User: An arginine stands in the middle of a largely helical site on my target, glutamyl-tRNA amidotransferase from Candidatus Berkelbacteria. My minibinder has 63 residues.

Target: MLEEKINTDLITALKAKDVLKTSVLRLIKASIENKKIINHGEIDDDQILLVIKTELKQANETLDSLEKNDRDTQEQSAKIAVIKSYLPKQMEKNELEEIIASAIKSTNAQGISDMGKVIGQVMLQVKGQADGSVVSKIVKEKLS

Starting binder: MSRRERRRKRRRLRFIREYFQELANKVAMKIIDDDDDQIKKIIKVLEEIDKILPELIQRLLRQ

Predicted complex (target, then binder):
Amino acid sequence: MLEEKINTDLITALKAKDVLKTSVLRLIKASIENKKIINHGEIDDDQILLVIKTELKQANETLDSLEKNDRDTQEQSAKIAVIKSYLPKQMEKNELEEIIASAIKSTNAQGISDMGKVIGQVMLQVKGQADGSVVSKIVKEKLS
Amino acid sequence: MSRRERRRKRRRLRFIREYFQELANKVAMKIIDDDDDQIKKIIKVLEEIDKILPELIQRLLRQ
């Protein structure tokens, strides 16, 4: 079970004095505990994957801010790599672009005002194998 | 306060919170032995710090 793996990996990271991995795993674990409170009980692996994807989104926002301010991104990129290691393999760009093109056709999207419905349909179909910010970027490019 | 100022303030609070969390991690690493029961107790202490830290930082910065 994914939660047990996260708990075990946190113990290992603390023993190894791995500051970066400990920091990431503590954030993920805190978010899992908050989700349990909201859910009034235990959560399954699919819900844990959603928690981790939310952490990845926030980590990517921080990376974007560092890049815009010409700050060092090495530590944040390493944190993102750790977060990604708990997610399923990400979809190839070619496969993602095919899904986006199909969604544009099926929703009859004609411009940027239609981005929301295209993105919504794509996110349902990729089932967490693509980052929402990557999807949004490609959709915006195709509808511009 | 503008939307841009609120967003900048939230990012600053997040940065400060993460900084103190990383300090707590480093302190824990200095006191940890290879005893898994001790490590589990230390993890619970770190979780308690994570719960109270956002409010403490807000009090210190006087929001």
């Amino acid at each position: 079970m994914l939660e047990e793996k996260i708990n075990t990996d946190l113990i290992t990271a603390l023993k190894a004095k791995d500051v970066l991995k400990t920091s990431v795993l503590r954030l993920i674990k805190a978010s899992i505990e908050n989700k349990k409170i909201i859910n009034h009980g235990e959560i399954d692996d699919d819900q844990i994957l959603l928690v981790i994807k939310t952490e990845l989104k926030q980590a990517n926002e921080t990376l974007d801010s560092l890049e815009k301010n010409d700050r060092d991104t090495q530590e944040q990129s390493a944190k993102i790599a750790v977060i990604k290691s708990y997610l399923p393999k990400q979809m190839e760009k070619n496969e993602l672009e095919e899904i986006i093109a199909s969604a544009i056709k099926s929703t009859n999207a004609q411009g940027i005002s239609d981005m929301g419905k295209v993105i919504g349909q794509v996110m349902l179909q990729v089932k967490g194998q693509a980052d929402g910010s990557v999807v949004s970027k490609i959709v915006k490019e195709k509808l511009s | 306060m503008s939307r841009r100022e609120r967003r900048r303030k939230r990012r600053r609070l997040r940065f400060i919170r993460e900084y103190f969390q990383e300090l707590a991690n480093k302190v824990a690493m200095k006191i940890i032995d290879d005893d898994d029961d001790q490590i589990k107790k230390i993890i619970k202490v770190l979780e308690e710090i994570d719960k109270i830290l956002p409010e403490l930082i807000q009090r210190l910065l006087r929001q």

Reply: That arginine is the target's R26, within reach of both binder helices. All structures here are modelled, so every binding effect is a prediction rather than a measurement. Each step is compared with the parent sequence, the best design so far.

User: Binder N25 touches target T22 and hydrogen-bonds to R26, while binder E47 pairs with target K29. Does N to T at position 25, with E to D at position 47, strengthen binding?

Reply: Yes, predicted binding strengthens, and both mutations are carried forward. T25 keeps the hydrogen bond and adds target V19, while D47 keeps the salt bridge. Threonine's methyl group may suit the valine, but neither mutation can be credited separately.

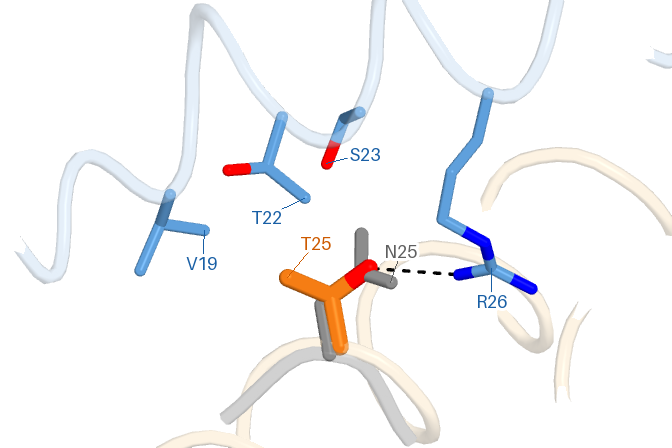
N to T at position 25 beside target V19, T22 and R26, with the old side chain gray, the new one orange and target residues blue. Throughout, dashed lines are the polar contacts of just the one model drawn; the text follows the consensus of the predictions, so the two can differ.

User: Binder K26 rests on target V19, and binder I39 on target I11 and K15. Which way does binding move with K to Y at position 26 and I to Y at position 39?

Reply: Sharply downward in the prediction, so the parent sequence stays. No reliable bound arrangement emerges. Either ring might be too bulky.

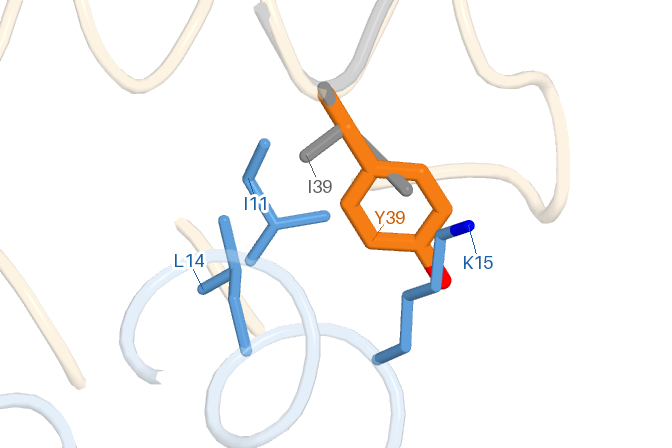
I to Y at position 39, near target I11, L14 and K15.

User: Binder D50 forms a salt bridge with target R26. Can I order D to N at position 50 without losing binding?

Reply: No, predicted binding drops. N50 hydrogen-bonds to the arginine and touches target A30, but it is neutral. With the shape nearly unchanged, the missing charge is the likely cause.

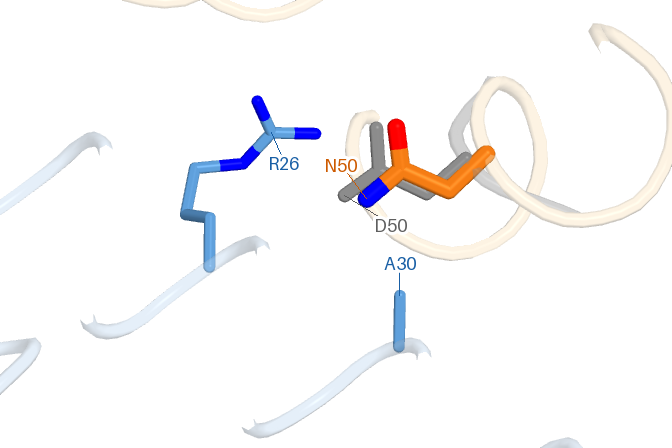
D to N at position 50, near target R26 and A30.

User: Binder E22 sits by target V19 and E75 and pairs with K79. Binder M29 covers target L14, K17, D18, V19 and T22. Do E to P at position 22 and M to Q at position 29 give a firmer hold?

Reply: No, the predicted hold is far weaker, and the binder has no dependable placement. Proline may disrupt the first helix, though the paired mutations leave that uncertain.

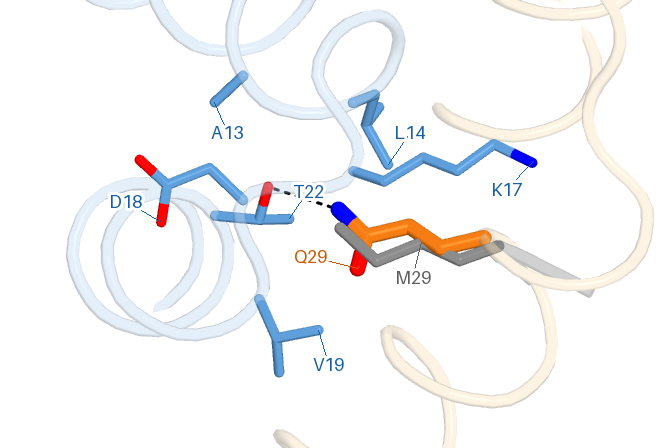
M to Q at position 29, near target L14, K17 and V19.

User: Binder R11 has no lasting target contact. Does R to L at position 11 strengthen binding?

Reply: Yes, modelled binding strengthens, and L11 joins the parent sequence. It lies against target E61, and binder E18 gains a salt bridge with target K79. Leucine probably settles against the glutamate's carbon chain better than a flexible arginine does.

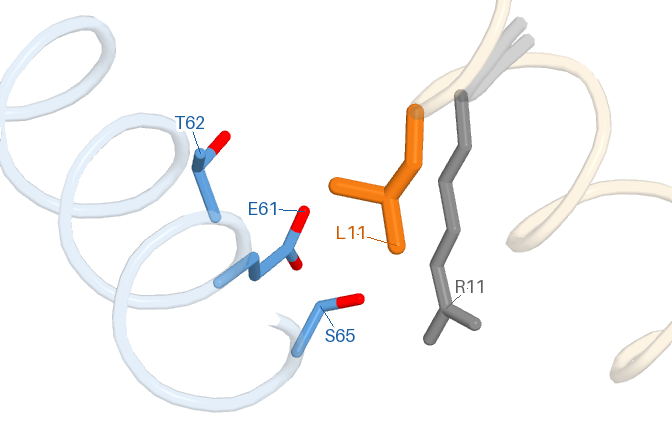
R to L at position 11, near target E61, T62 and S65.

User: Binder R14 pairs with target E55, and both touches and hydrogen-bonds to target Q58. What direction does binding take with R to Q at position 14?

Reply: Downward: predicted binding deteriorates. Q14 trades those contacts for a hydrogen bond to target T62. It apparently lacks the reach and charge this spot favors.

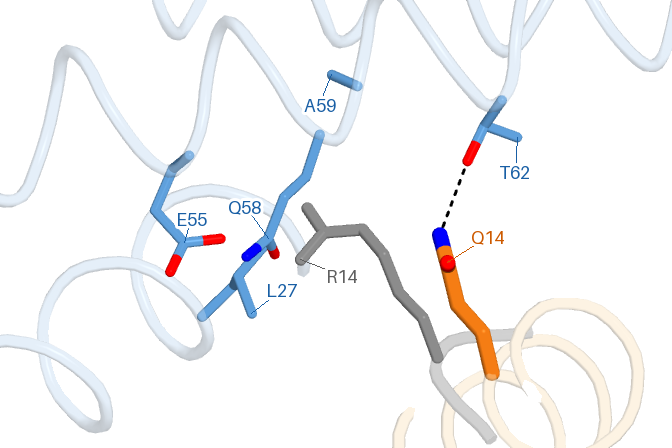
R to Q at position 14, near target E55, Q58 and T62.

User: Binder D36 and D50 form salt bridges with target K15 and R26, respectively. Can I safely order D to S at position 36 with D to E at position 50?

Reply: No, binding is expected to drop steeply. S36 only grazes target K15, and E50 touches target A30 without pairing with R26. Binder L46 gains a backbone hydrogen bond to that arginine, but the lost salt bridges probably outweigh it. Their separate costs are unknown.

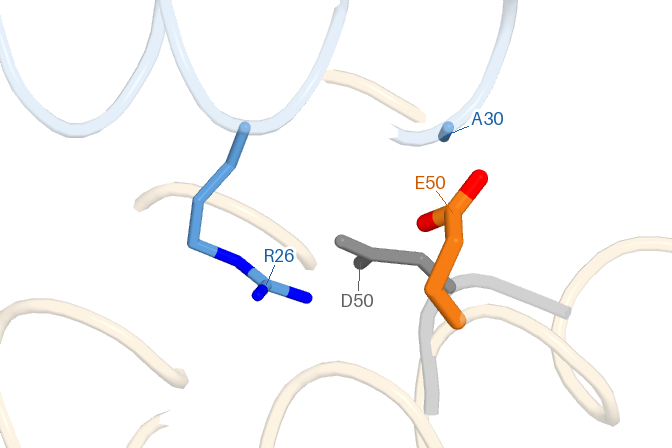
D to E at position 50, near target R26 and A30.

User: Binder R7 just brushes target E61. I'm curious whether R to I at position 7 holds the target more firmly.

Reply: No, about as firmly in the model, so R7 stays. I7 makes no consistent contact, suggesting that this position is peripheral.

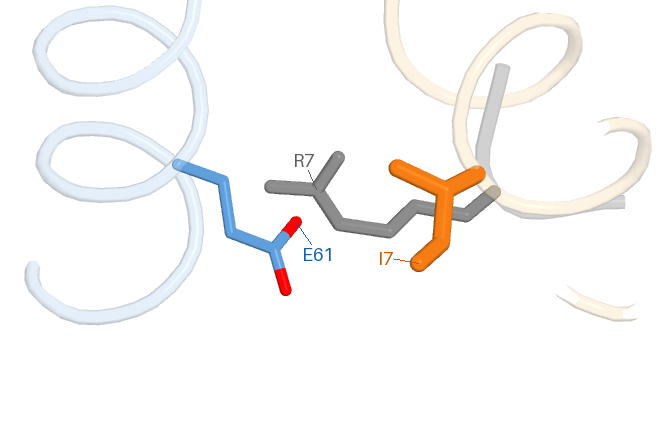
R to I at position 7, near target E61.

User: Binder L11 touches target E61, while binder E18 touches target L27 and pairs with K79. Does L to R at position 11, with E to D at position 18, strengthen binding?

Reply: No, predicted binding weakens. Neither new residue keeps a stable contact. Binder R10 also loses its salt bridge to target E61, and binder R14 its bonds to target E55 and Q58. This reverses an earlier gain, and aspartate may also be too short.

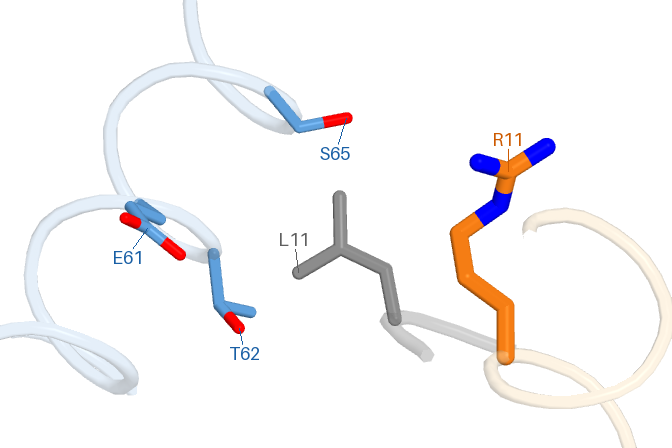
L to R at position 11, near target E61, T62 and S65.

User: Binder M29 spans the target patch around L14 and V19 and makes a backbone hydrogen bond to K17. Which way does binding go with M to Q at position 29 alone?

Reply: Downward, according to the prediction. Q29 keeps the backbone bond and hydrogen-bonds to target T22, but covers less of the patch. A polar amide probably suits these greasy neighbors poorly. The binder still docks, which hints that proline contributed to the earlier, larger loss.

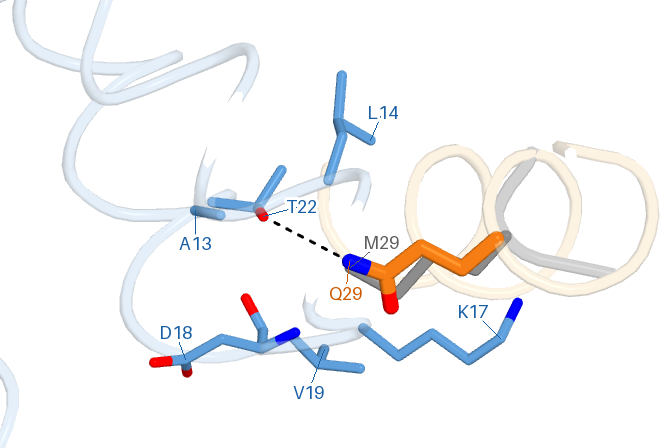
M to Q at position 29, near target L14, V19 and T22.

User: Binder T25 touches target T22 and hydrogen-bonds to R26. Can I order T to E at position 25 without worry?

Reply: No, predicted binding falls. E25 pairs with target R26 and hydrogen-bonds to S23, but binder Q21 loses its backbone bond to the arginine, and binder E22 and D47 lose packing. The longer side chain may unsettle its neighbors, so a new salt bridge need not help.

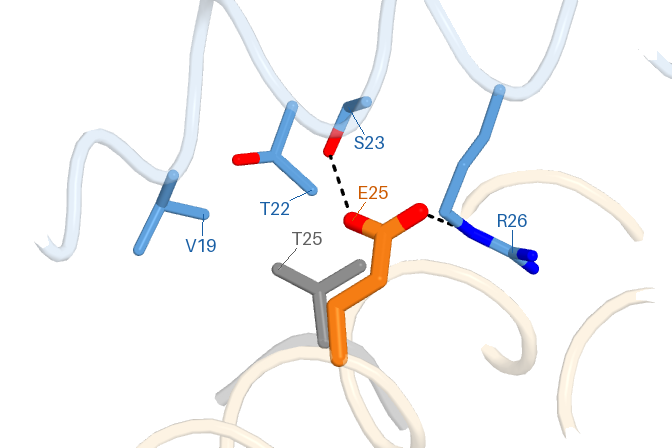
T to E at position 25, near target T22, S23 and R26.

User: Binder M29 still lies across target L14, V19 and their neighbors. Would M to F at position 29 bind more firmly?

Reply: No, less firmly in the model. F29 covers the same residues but loses the backbone bond to target K17, and binder I43 leaves target I11. The rigid ring may be too large to sit closely.

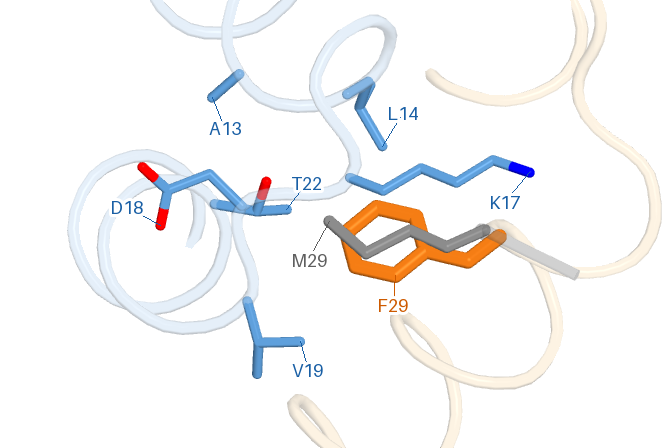
M to F at position 29, near target L14, K17 and V19.

User: Binder R14 engages target E55 and Q58, and binder E22 sits by target V19 and the like-charged E75. Does R to Y at position 14, with E to R at position 22, strengthen binding?

Reply: No, computed binding weakens. Y14 shifts to target T62, Q76 and K79. R22 pairs with target E75 but approaches the positive K79, exchanging one repulsion for another. Losing R14's salt bridge plausibly hurts again, though it is not isolated here.

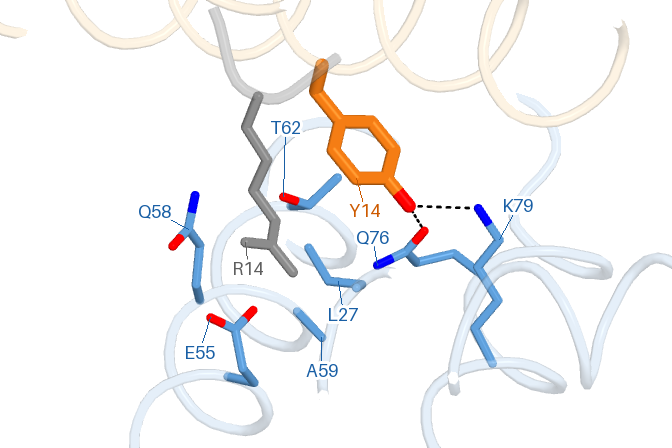
R to Y at position 14, near target T62, Q76 and K79.

User: Binder M29 and the loop residue I32 both touch target L14. Which way does binding move with M to I at position 29 and I to L at position 32?

Reply: Predicted binding stays about level, and neither mutation is kept. L32 still touches target L14, while I29 contacts only target K17 and V19. A compact hydrophobic residue seems tolerable despite covering less.

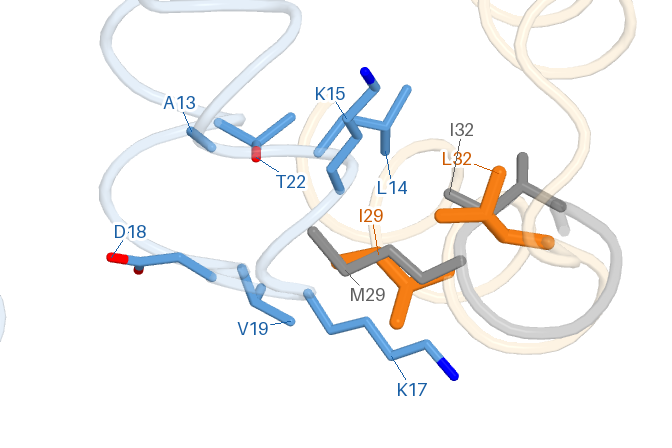
M to I at position 29 and I to L at position 32, near target L14, K17 and V19.

User: Binder P54, in the second helix, has no persistent target contact. Can I order P to V at position 54 without losing binding?

Reply: Yes, binding is predicted to improve, and V54 enters the parent sequence. It nestles against target N34, which binder Q58 now hydrogen-bonds to, and binder R17 reaches target L27. Binder I39 and I43 lose some packing. Removing proline may let the helix lie better along the target.

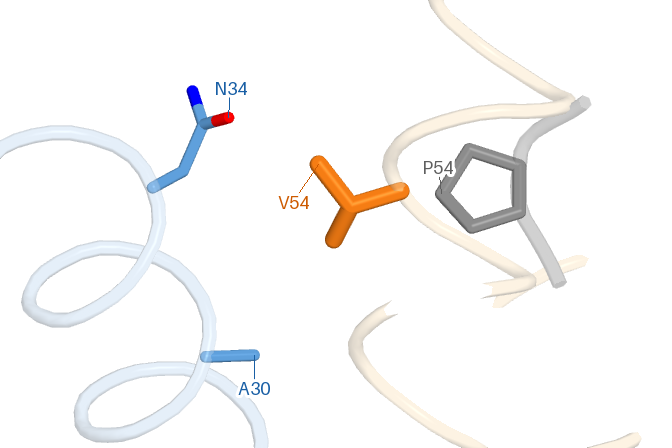
P to V at position 54, near target A30 and N34.

User: Binder A24 hardly reaches target R26, and binder M29 covers the target's L14 and V19 patch. Do A to T at position 24 and M to I at position 29 give a firmer hold?

Reply: Yes, the predicted hold is firmer, and both are carried forward. T24 hydrogen-bonds to target R26, while I29 touches target K17 and V19 and keeps the backbone bond. Binder R17 and T25 gain hydrogen bonds to target S31 and S23, respectively. The new hydroxyl may help, but neither mutation is tested alone.

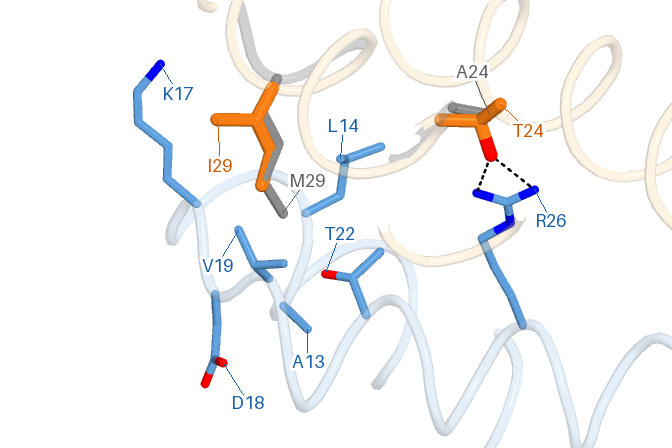
A to T at position 24 and M to I at position 29, near target K17, V19 and R26.

User: Binder L46 leans on target R26. Does L to F at position 46 strengthen binding?

Reply: No, predicted binding stays about the same, so L46 remains. F46 also reaches target L14, but binder I29 loses its backbone bond and binder D47 its packing on target K29. These changes may cancel.

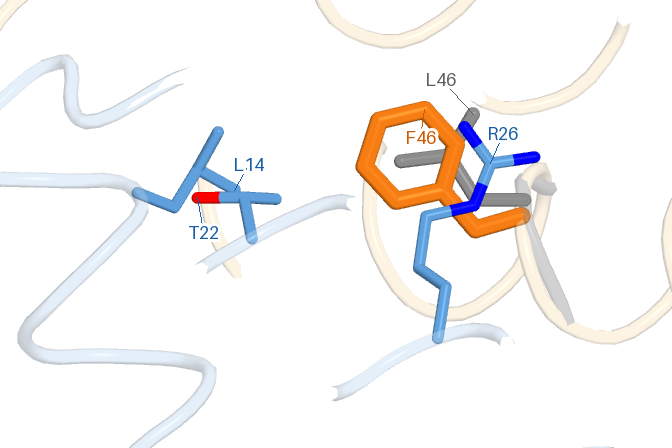
L to F at position 46, near target L14, T22 and R26.

User: Binder Q58 hydrogen-bonds to target N34. What direction does binding take with Q to K at position 58?

Reply: No clear change is predicted, and the glutamine stays. K58 keeps that bond, so either donor seems adequate, although binder R17 and I29 lose hydrogen bonds elsewhere.

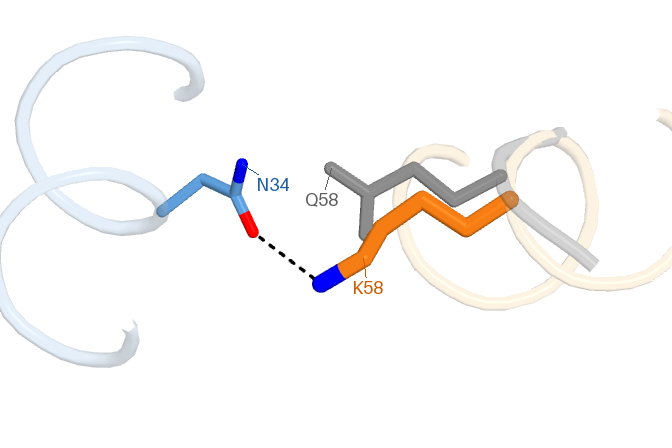
Q to K at position 58, near target N34.

User: Binder D35, in the loop, makes no regular target contact. Can I order D to N at position 35 without losing binding?

Reply: Yes, predicted binding holds steady, though the mutation is not adopted. N35 also stays clear of the target, which probably explains the indifference.

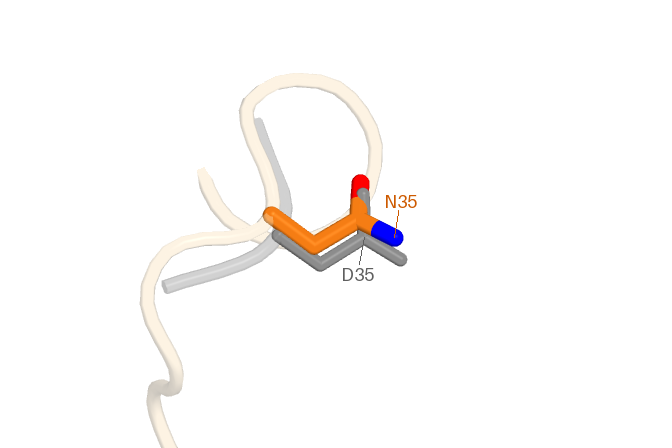
D to N at position 35, with no target residue close enough to draw.

User: Which design is best overall, and what does this target want?

Reply: The best carries L11, T24, T25, I29, D47 and V54. It is predicted to bind far better than the start, with a confidently modelled interface.

Final binder: MSRRERRRKRLRLRFIREYFQELTTKVAIKIIDDDDDQIKKIIKVLDEIDKILVELIQRLLRQ

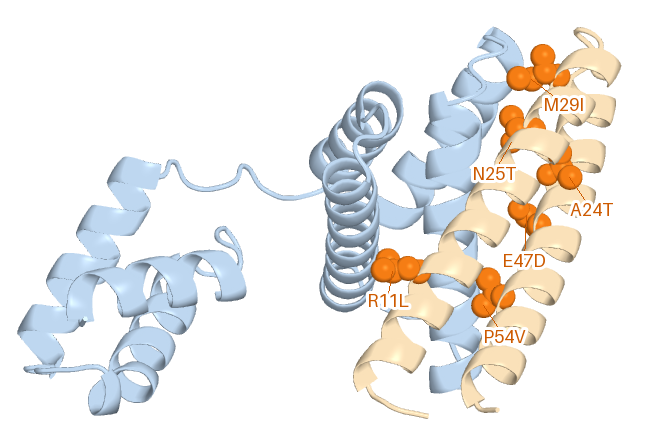
The final complex, with the target pale blue, the binder pale orange and side chains that differ from the start as orange spheres.

The predictions favor surrounding target R26 with a short acid at binder position 50, small hydroxyl side chains at 24 and 25, and a hydrophobic residue at 46. They favor keeping the binder's other salt bridges too: R14 to target E55, E18 to K79, D36 to K15 and D47 to K29, with R14 the most directly tested.

Nonpolar contact comes from binder L11 against target E61, V54 against target N34, methionine or isoleucine at 29 beside target V19, and isoleucines at 32 and 43 against target L14. Binder positions 7, 35 and 58 tolerate the substitutions tried.

The predictions argue against neutralizing binder position 14 or 50, glutamate at 25, and glutamine or phenylalanine at 29. Proline within the binding helices, and tyrosines together at 26 and 39, also look best avoided.